Side-chain swaps in a minibinder against an ABM domain

The target is an ABM domain-containing protein from Bacteroidota, possibly one domain of a longer chain: MSNIQVTAKFKIHPGKEEAFKELAQACMASVKEKDTGTLQYDWYFSQDGSECRVRETYTNSNAVLAHVTNLGPLFGQVLELSEFTPEIYGDASDALVGVVEAFSPEVFAQYQGL

The starting design is a minibinder of 75 residues: MSEEEKEIEELQEEILELLKEGDYEGFRKKMKELAKAYKAYRKSNSPSAGRAALLLFEFIQNLIPEILKVEKENQ

This is the structural model for those sequences.
């Protein structure tokens, strides 16, 4: 059973950068408190602070779905401050692919790796 | 209720039925249609068009528990 990796890409609305960072801290606290299948959850900002990438690793597709549930309204609040595009890597379940279709995702199945 | 809002509600109902039936191929196709409907809603003259992303996310929050329930019942 292989892990699922996600890169969440955000283009932050001008003037919303500080509010976005406050929400980012709340999201990280939620993962620490509630998630059990989240193995990596690392936040990166571009040099000018206008873009954010979150690199995420999950034990399986249902762990991704549980993470979204655990975030609850926090993720919706992040979406109000930004434009969101997810990239999904791995053998994602049909359920996960279906849910992410709402965000016009890029989905890549694993070929080979180390 | 605007034309765009009616289309979204109909798609949401169909998606839940496809999920309950275990028709994941239909589910993915209808989710893609829903994404297009939300893009149109975002561009509409509806007073709530600015909240389109939030409304979509609220639907997803309701959808995930149903997915997890269906998968447990099929194991």

The site is mostly helical. The binder's third helix lies along the target's stretch from Asn62 to Glu80, while its second helix meets Asp94 to Ser104. Hydrophobic residues such as the target's Leu65, Val68, Phe75 and Leu79 share this surface with glycines, which leave backbone accessible, and with several acidic side chains. Every structure and outcome here is computed, and none comes from an experiment. Each variant is made from, and compared with, the parent sequence, meaning the best design so far.

1. Would you expect L54Q+Q61M to destabilise the binder–target complex? No, its stability likely stays about the same. Leu54 rests on the target's Gly76 and Glu80, whereas Gln54 finds no lasting partner. Met61 trades a hydrogen bond to the backbone of the target's Val68 for packing against that residue. Either the old contacts matter little or the changes offset each other. The starting design remains the parent sequence.

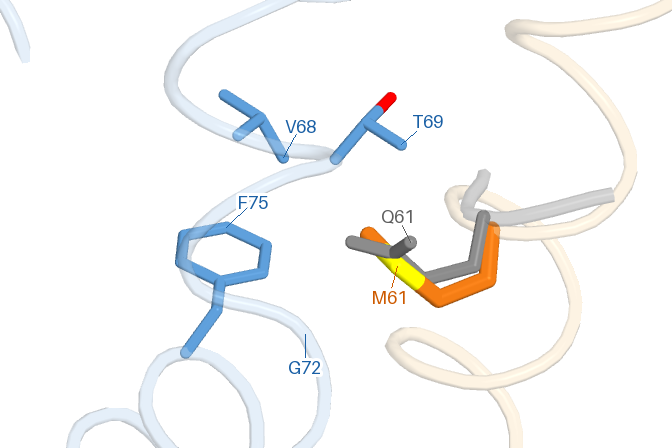
Q61M beside the target's Val68, Thr69, Gly72 and Phe75, with the old side chain in gray, the new one in orange and target residues in blue. Throughout, dashed lines are the polar contacts of just the one model drawn; only those that persist from model to model count as bonds in the text.

2. Does the F57L+Q61N variant enhance binding to the target? No, it is predicted to reduce binding. Leu57 keeps the target's Phe75, Gly76 and Leu79 but misses Val68 and Gly72, which the phenyl ring reaches. Asn61, one carbon shorter than glutamine, loses the hydrogen bond to the target's Val68. Both swaps seem to withdraw from the same patch, and neither is kept.

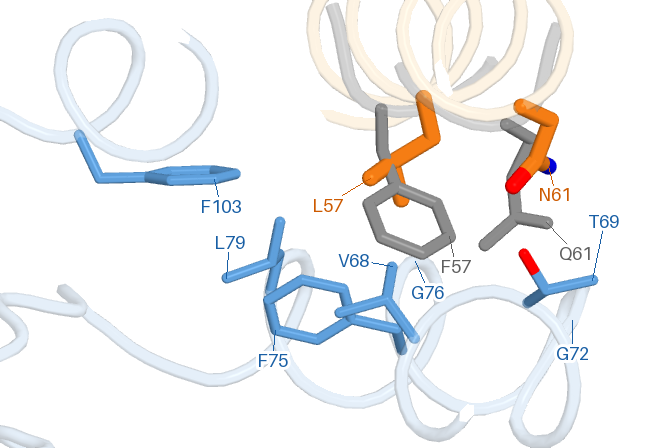
F57L+Q61N with the target's Val68, Gly72, Phe75, Gly76 and Leu79.

3. How does F27M+L68F look for binding? Promising: predicted binding improves. Met27 sits on the target's Gly98 just as phenylalanine does. Leu68 only grazes the target's Asn62, but Phe68 lies against both Asn62 and Leu65, and the binder's Arg28 also picks up the target's Glu101. The larger nonpolar surface at 68 is a plausible cause, though the swaps are not separated. Both enter the parent sequence.

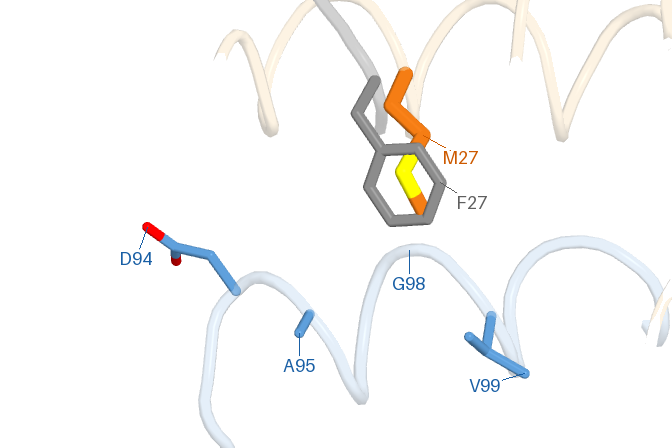
F27M near the target's Asp94, Ala95, Gly98 and Val99.

4. Would you expect R42I+F68Q to destabilise the complex? Yes, it is likely destabilised by a wide margin. Isoleucine cannot maintain the salt bridge from Arg42 to the target's Glu83, and polar Gln68 gives up the ring's packing on Asn62 and Leu65. The hydrogen bond from the binder's Glu71 to the target's Asn62 also disappears. Losing hold at both ends of the site may explain so large a drop, and the parent sequence stands.

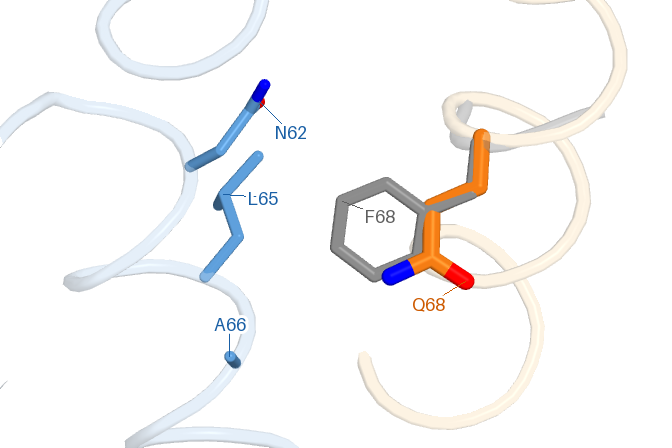
F68Q beside the target's Asn62, Leu65 and Ala66.

5. Does the L56Y+F68K variant enhance binding? No, modelled binding falls sharply. Tyr56 retains leucine's contacts with the target's Ala102 and Phe103 and adds a hydrogen bond to the Val99 backbone. Lys68, however, has no stable contact, and contacts along the binder's second helix rearrange. As with glutamine, a polar group at 68 seems a poor cover for the target's Leu65, although the bulkier Tyr56 may share the blame. Both swaps are dropped.

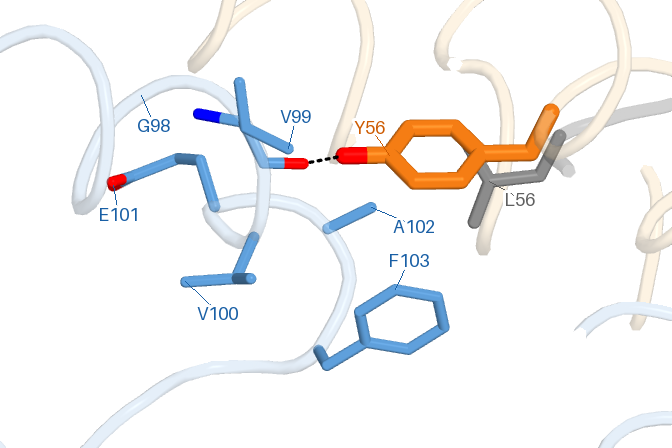
L56Y with the target's Val99, Ala102 and Phe103.

6. How does Y24W+F57N look for binding? Encouraging, with better computed binding. Trp24 covers the target's Asp94 and Ala95, as tyrosine does. Asn57 gives up Pro73 but stays against Phe75 and Gly76, and replaces packing on Gly72 with a hydrogen bond to its backbone. A short amide may suit this glycine-rich surface. Meanwhile the binder's Arg42 leaves the target's Glu83 to bond with the backbone of Leu79 and Ser82. This variant becomes the parent sequence.

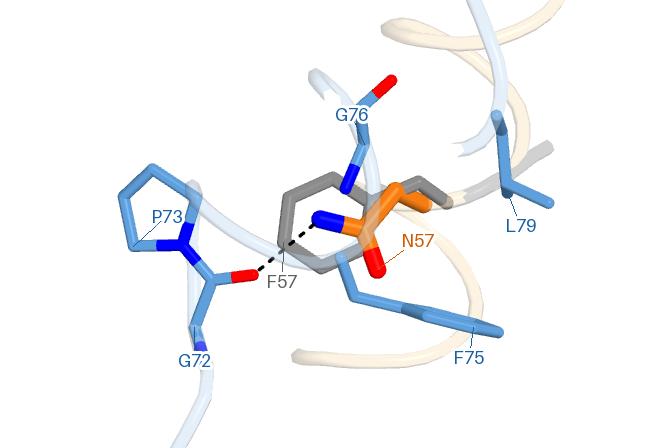
F57N against the target's Gly72, Pro73, Phe75 and Gly76.

7. Would you expect R28A+E71M to destabilise the complex? No, predicted stability hardly moves. Arg28 lies across the target's Val97, Gly98 and Glu101, while alanine only brushes the last two. Met71 forfeits glutamate's hydrogen bond to the target's Asn62, and the binder's Lys32 loses Glu101. These contacts appear dispensable, but with no gain the parent sequence is retained.

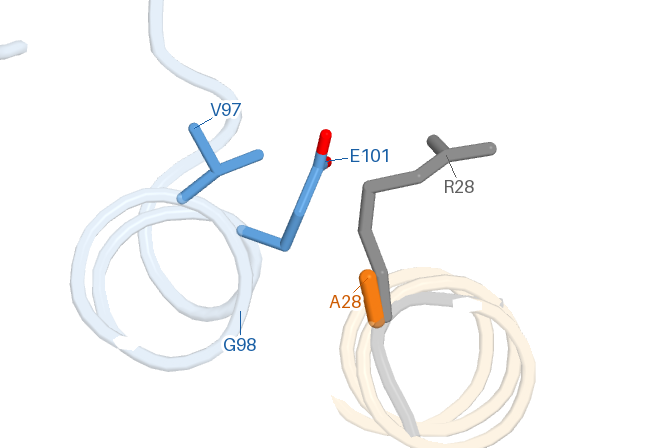
R28A near the target's Val97, Gly98 and Glu101.

8. Does the K39R+A53T variant enhance binding? No, predicted binding is essentially unaltered. Arg39 hydrogen-bonds to the target's Ser104, which lysine scarcely reaches, and Thr53 meets Leu79 and Glu80 as alanine does. The binder's Arg42 swaps its backbone bonds for the salt bridge to the target's Glu83. An exposed hydrogen bond competes with water, which may be why the new one adds little. Neither swap is adopted.

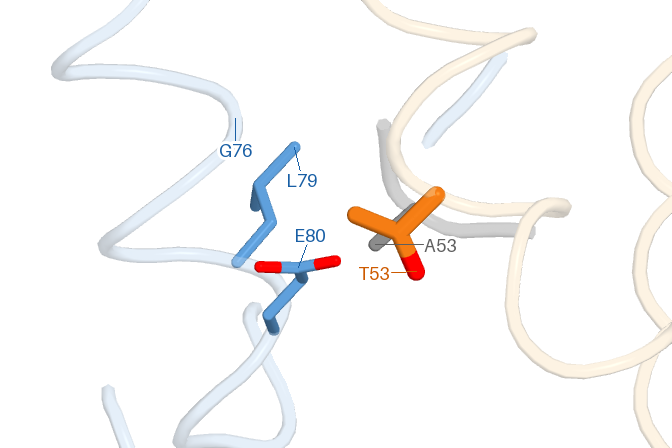
A53T beside the target's Gly76, Leu79 and Glu80.

9. How does L54R+N57Q look for binding? Poor; modelled binding deteriorates. Arg54 exchanges leucine's packing on the target's Gly76 and Glu80 for a salt bridge to Glu80. Gln57 makes the same contacts as asparagine, including the bond to the target's Gly72, but the binder's Gln61 loses its packing on that glycine. The longer amide may fit less snugly, though either swap could be responsible. The parent sequence holds.

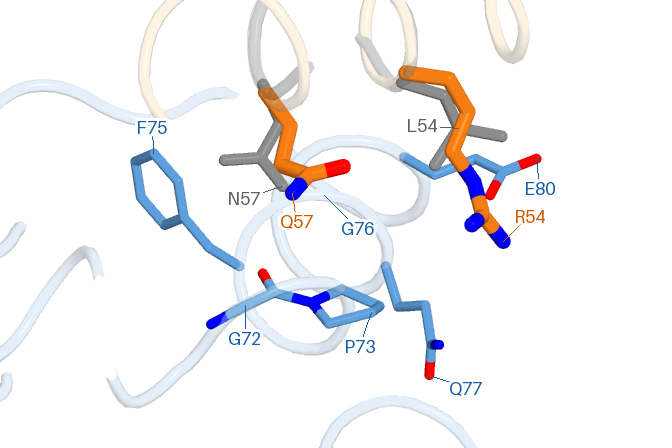
L54R+N57Q with the target's Gly72, Phe75, Gly76 and Glu80.

10. Would you expect N57Q+E71Q to destabilise the complex? Yes, it is likely destabilised. Gln71 preserves the hydrogen bond to the target's Asn62, and Gln57 still engages Gly72, Phe75 and Gly76, so the contacts do not explain the decline. Since methionine is tolerated at 71 in variant 7, suspicion falls on 57. Both swaps are set aside.

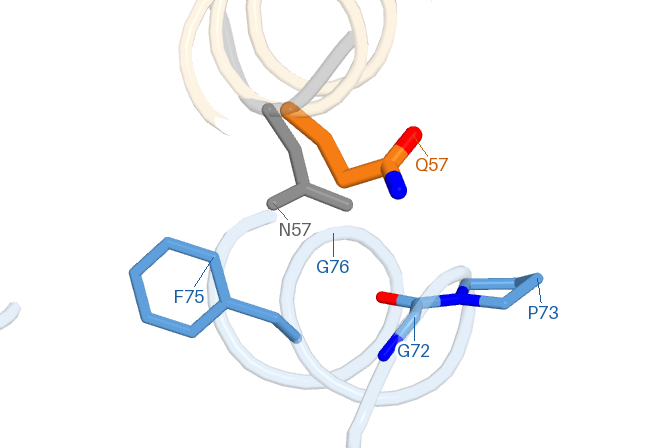
N57Q near the target's Gly72, Pro73, Phe75 and Gly76.

11. Does the K39R+N57Q variant enhance binding? No, it is expected to weaken binding. Arg39 again reaches the target's Ser104, and Gln57 again reproduces asparagine's contacts. K39R carries no evident penalty in variant 8, making glutamine the likelier cause. Its extra methylene adds length and flexibility without finding a new partner. The parent sequence is unchanged.

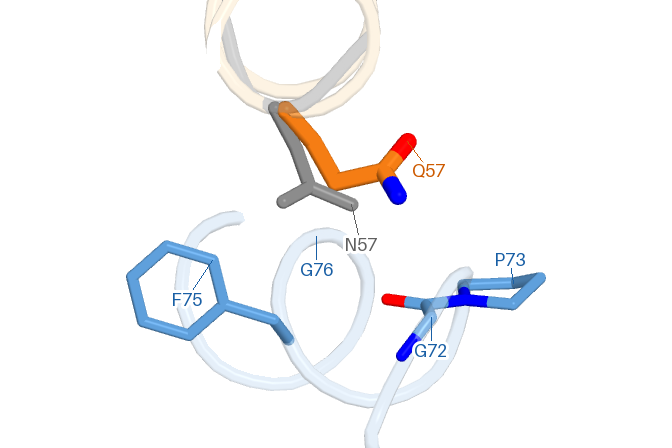
N57Q facing the target's Gly72, Phe75 and Gly76.

12. How does R42K+N57Q look for binding? Unfavorable, as computed binding declines. Lys42 pairs with the target's Glu83 in place of arginine's bonds to the Leu79 and Ser82 backbone, while Gln57 keeps the Gly72 bond. N57Q has now fared worse with four different companions, which strongly suggests that side-chain length matters here even when the partners stay the same. Arg42 and Asn57 remain.

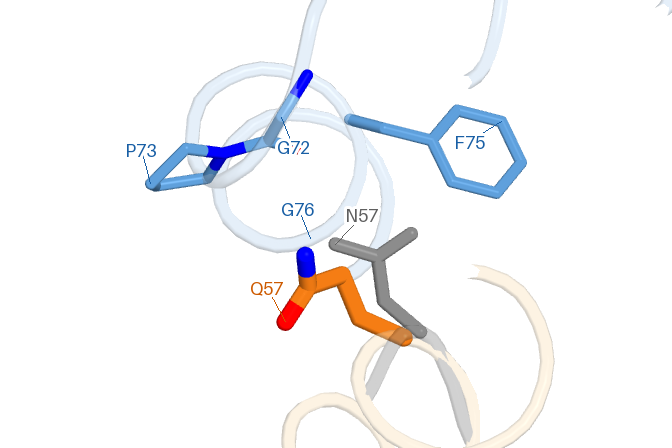
N57Q alongside the target's Gly72, Pro73, Phe75 and Gly76.

13. Would you expect A53Y+I64Y to destabilise the complex? Yes, the predicted destabilisation is large. Tyr53 stays on the target's Leu79 and Glu80 and gains a backbone hydrogen bond with Glu80. Tyr64 keeps the target's Leu65 but shifts from Val68 to Thr69. The binder's Met31 loses Gly98 and Val99, and Met27 moves from Gly98 to Val99, suggesting that one or both rings push the binder out of position. The variant is discarded.

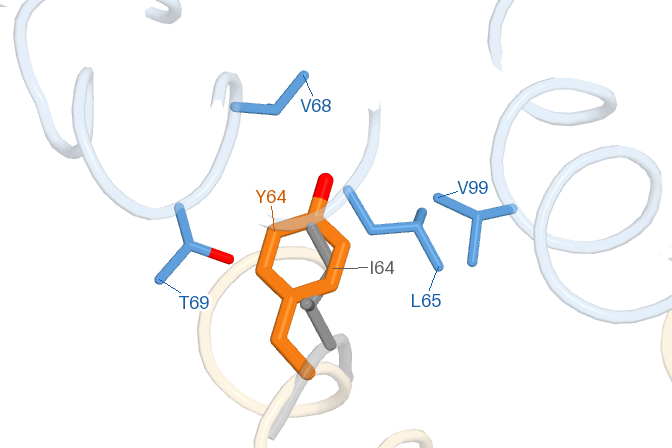
I64Y among the target's Leu65, Val68, Thr69 and Val99.

14. Does the A53K+I60V variant enhance binding? No, modelled binding stays roughly level. Lys53 keeps alanine's packing, forms a salt bridge with the target's Glu83 and bonds to the Leu79 and Ser82 backbone. Yet the binder's Arg42 loses those same backbone bonds, so one cation may simply replace another. Val60 meets the target's Phe103, whereas isoleucine only skims Val68, Val99 and Ala102. Neither swap is carried forward.

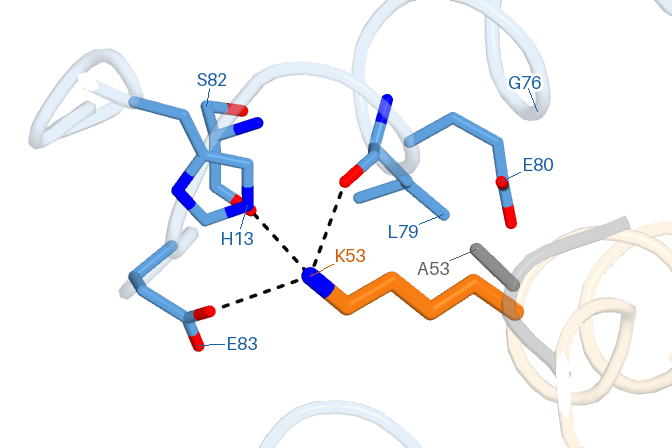
A53K with the target's Leu79, Glu80, Ser82 and Glu83.

15. How does R28Y+K32P look for binding? Poor, with weaker binding predicted. Tyr28 keeps the target's Gly98 and bonds to the Asp94 backbone, but leaves Val97 and Glu101. Pro32 largely loses lysine's contact with Glu101. Variant 7 sheds similar contacts harmlessly, so a likelier cause is proline, which lacks the backbone NH needed within the binder's second helix. The parent sequence is kept.

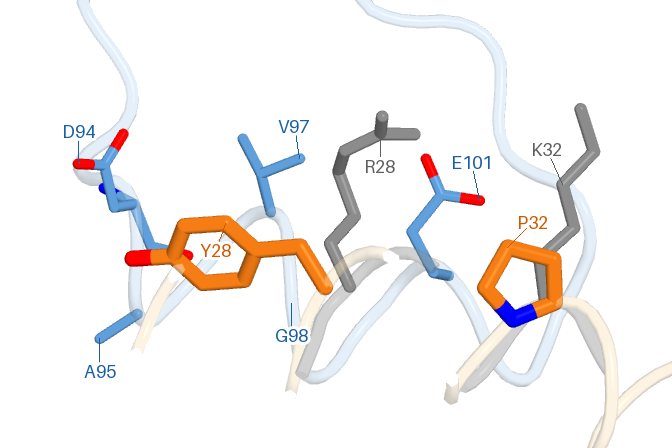
R28Y+K32P beside the target's Asp94, Val97, Gly98 and Glu101.

16. Would you expect R28I+L34Y to destabilise the complex? No, stability is likely much the same. Ile28 keeps the target's Val97 and trades Gly98 and Glu101 for Asp94. Tyr34 reaches the target's Ala102, where leucine has no persistent contact, but the binder's Met31 loses Val99. Position 28 again seems permissive, and the parent sequence stays in place.

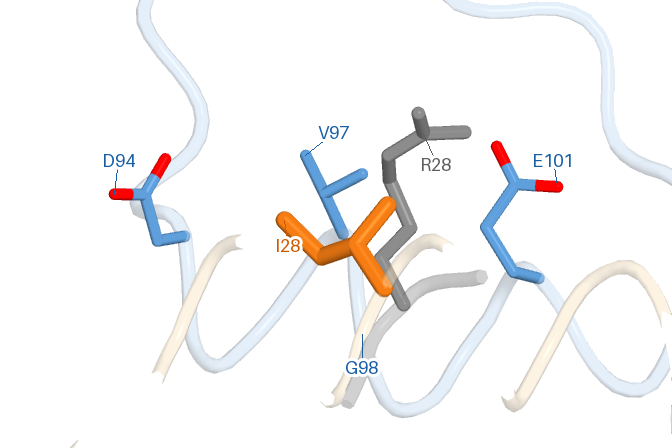
R28I near the target's Asp94, Val97, Gly98 and Glu101.

17. Does the W24Y+P65A variant enhance binding? No, computed binding is about equal. Restored Tyr24 covers the target's Asp94 and Ala95 as tryptophan does, and neither proline nor alanine at binder position 65 makes steady contact. This hints that the gain in variant 6 owes more to Asn57 than to Trp24. Neither swap is taken up.

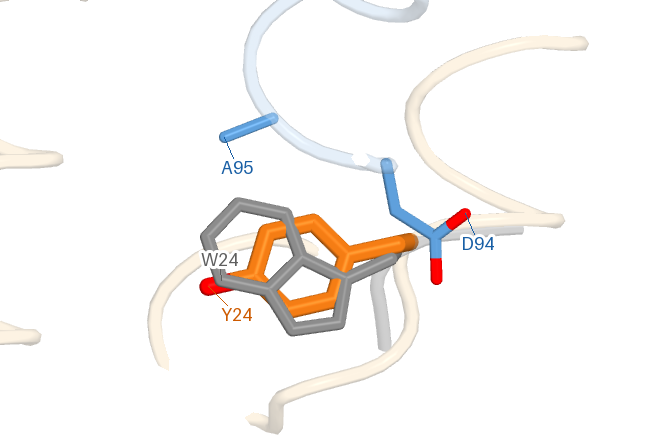
W24Y over the target's Asp94 and Ala95.

18. How does W24Y+I60L look for binding? Unremarkable, with predicted binding almost unchanged. Tyr24 again matches tryptophan's contacts. Leu60, like valine before it, settles against the target's Phe103, a contact that isoleucine lacks in the parent sequence. Position 60 appears to accept several aliphatic shapes, and the parent sequence is retained.

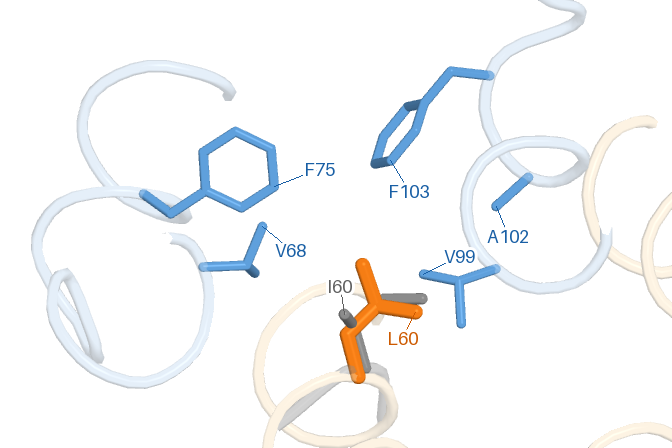
I60L among the target's Val68, Phe75, Val99, Ala102 and Phe103.

The best design overall is variant 6, which carries Y24W+F27M+F57N+L68F relative to the start. It is predicted to bind far better than the starting design, with a confidently modelled interface: MSEEEKEIEELQEEILELLKEGDWEGMRKKMKELAKAYKAYRKSNSPSAGRAALLLNEFIQNLIPEIFKVEKENQ

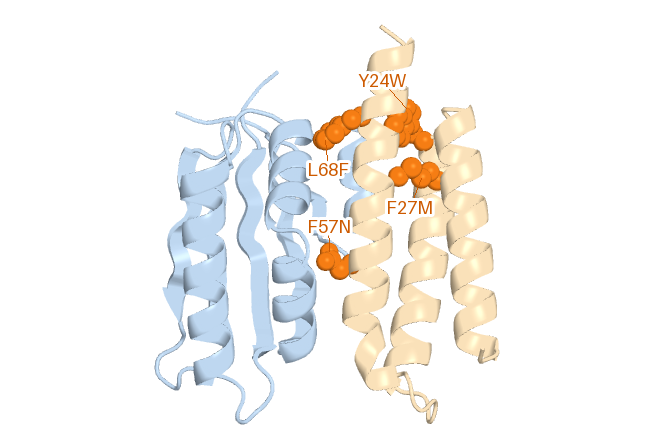
The whole final complex, with the target in pale blue, the binder in pale orange and side chains that differ from the start as orange spheres.

What does this target want from a binder? The predictions most clearly favor asparagine at binder position 57, bonded to the backbone of the target's Gly72, and phenylalanine at 68, covering Asn62 and Leu65. Between them, they support keeping Gln61 and Ile64 against the target's Val68. On the binder's second helix, the favored design has an aromatic at 24, where tyrosine and tryptophan seem equivalent, methionines at 27 and 31 around the target's Gly98, and Arg42 by Leu79, Ser82 and Glu83. Binder positions 28, 39, 60 and 71 appear more forgiving, and 53 accepts alanine, threonine or lysine.

The predictions argue against glutamine at 57, glutamine or lysine at 68, tyrosines at both 53 and 64, and probably proline at 32, though all were tested in paired swaps. Extra hydrogen bonds and salt bridges repeatedly bring no predicted gain, so the models seem to favor side chains that fit closely over those that merely add a polar contact.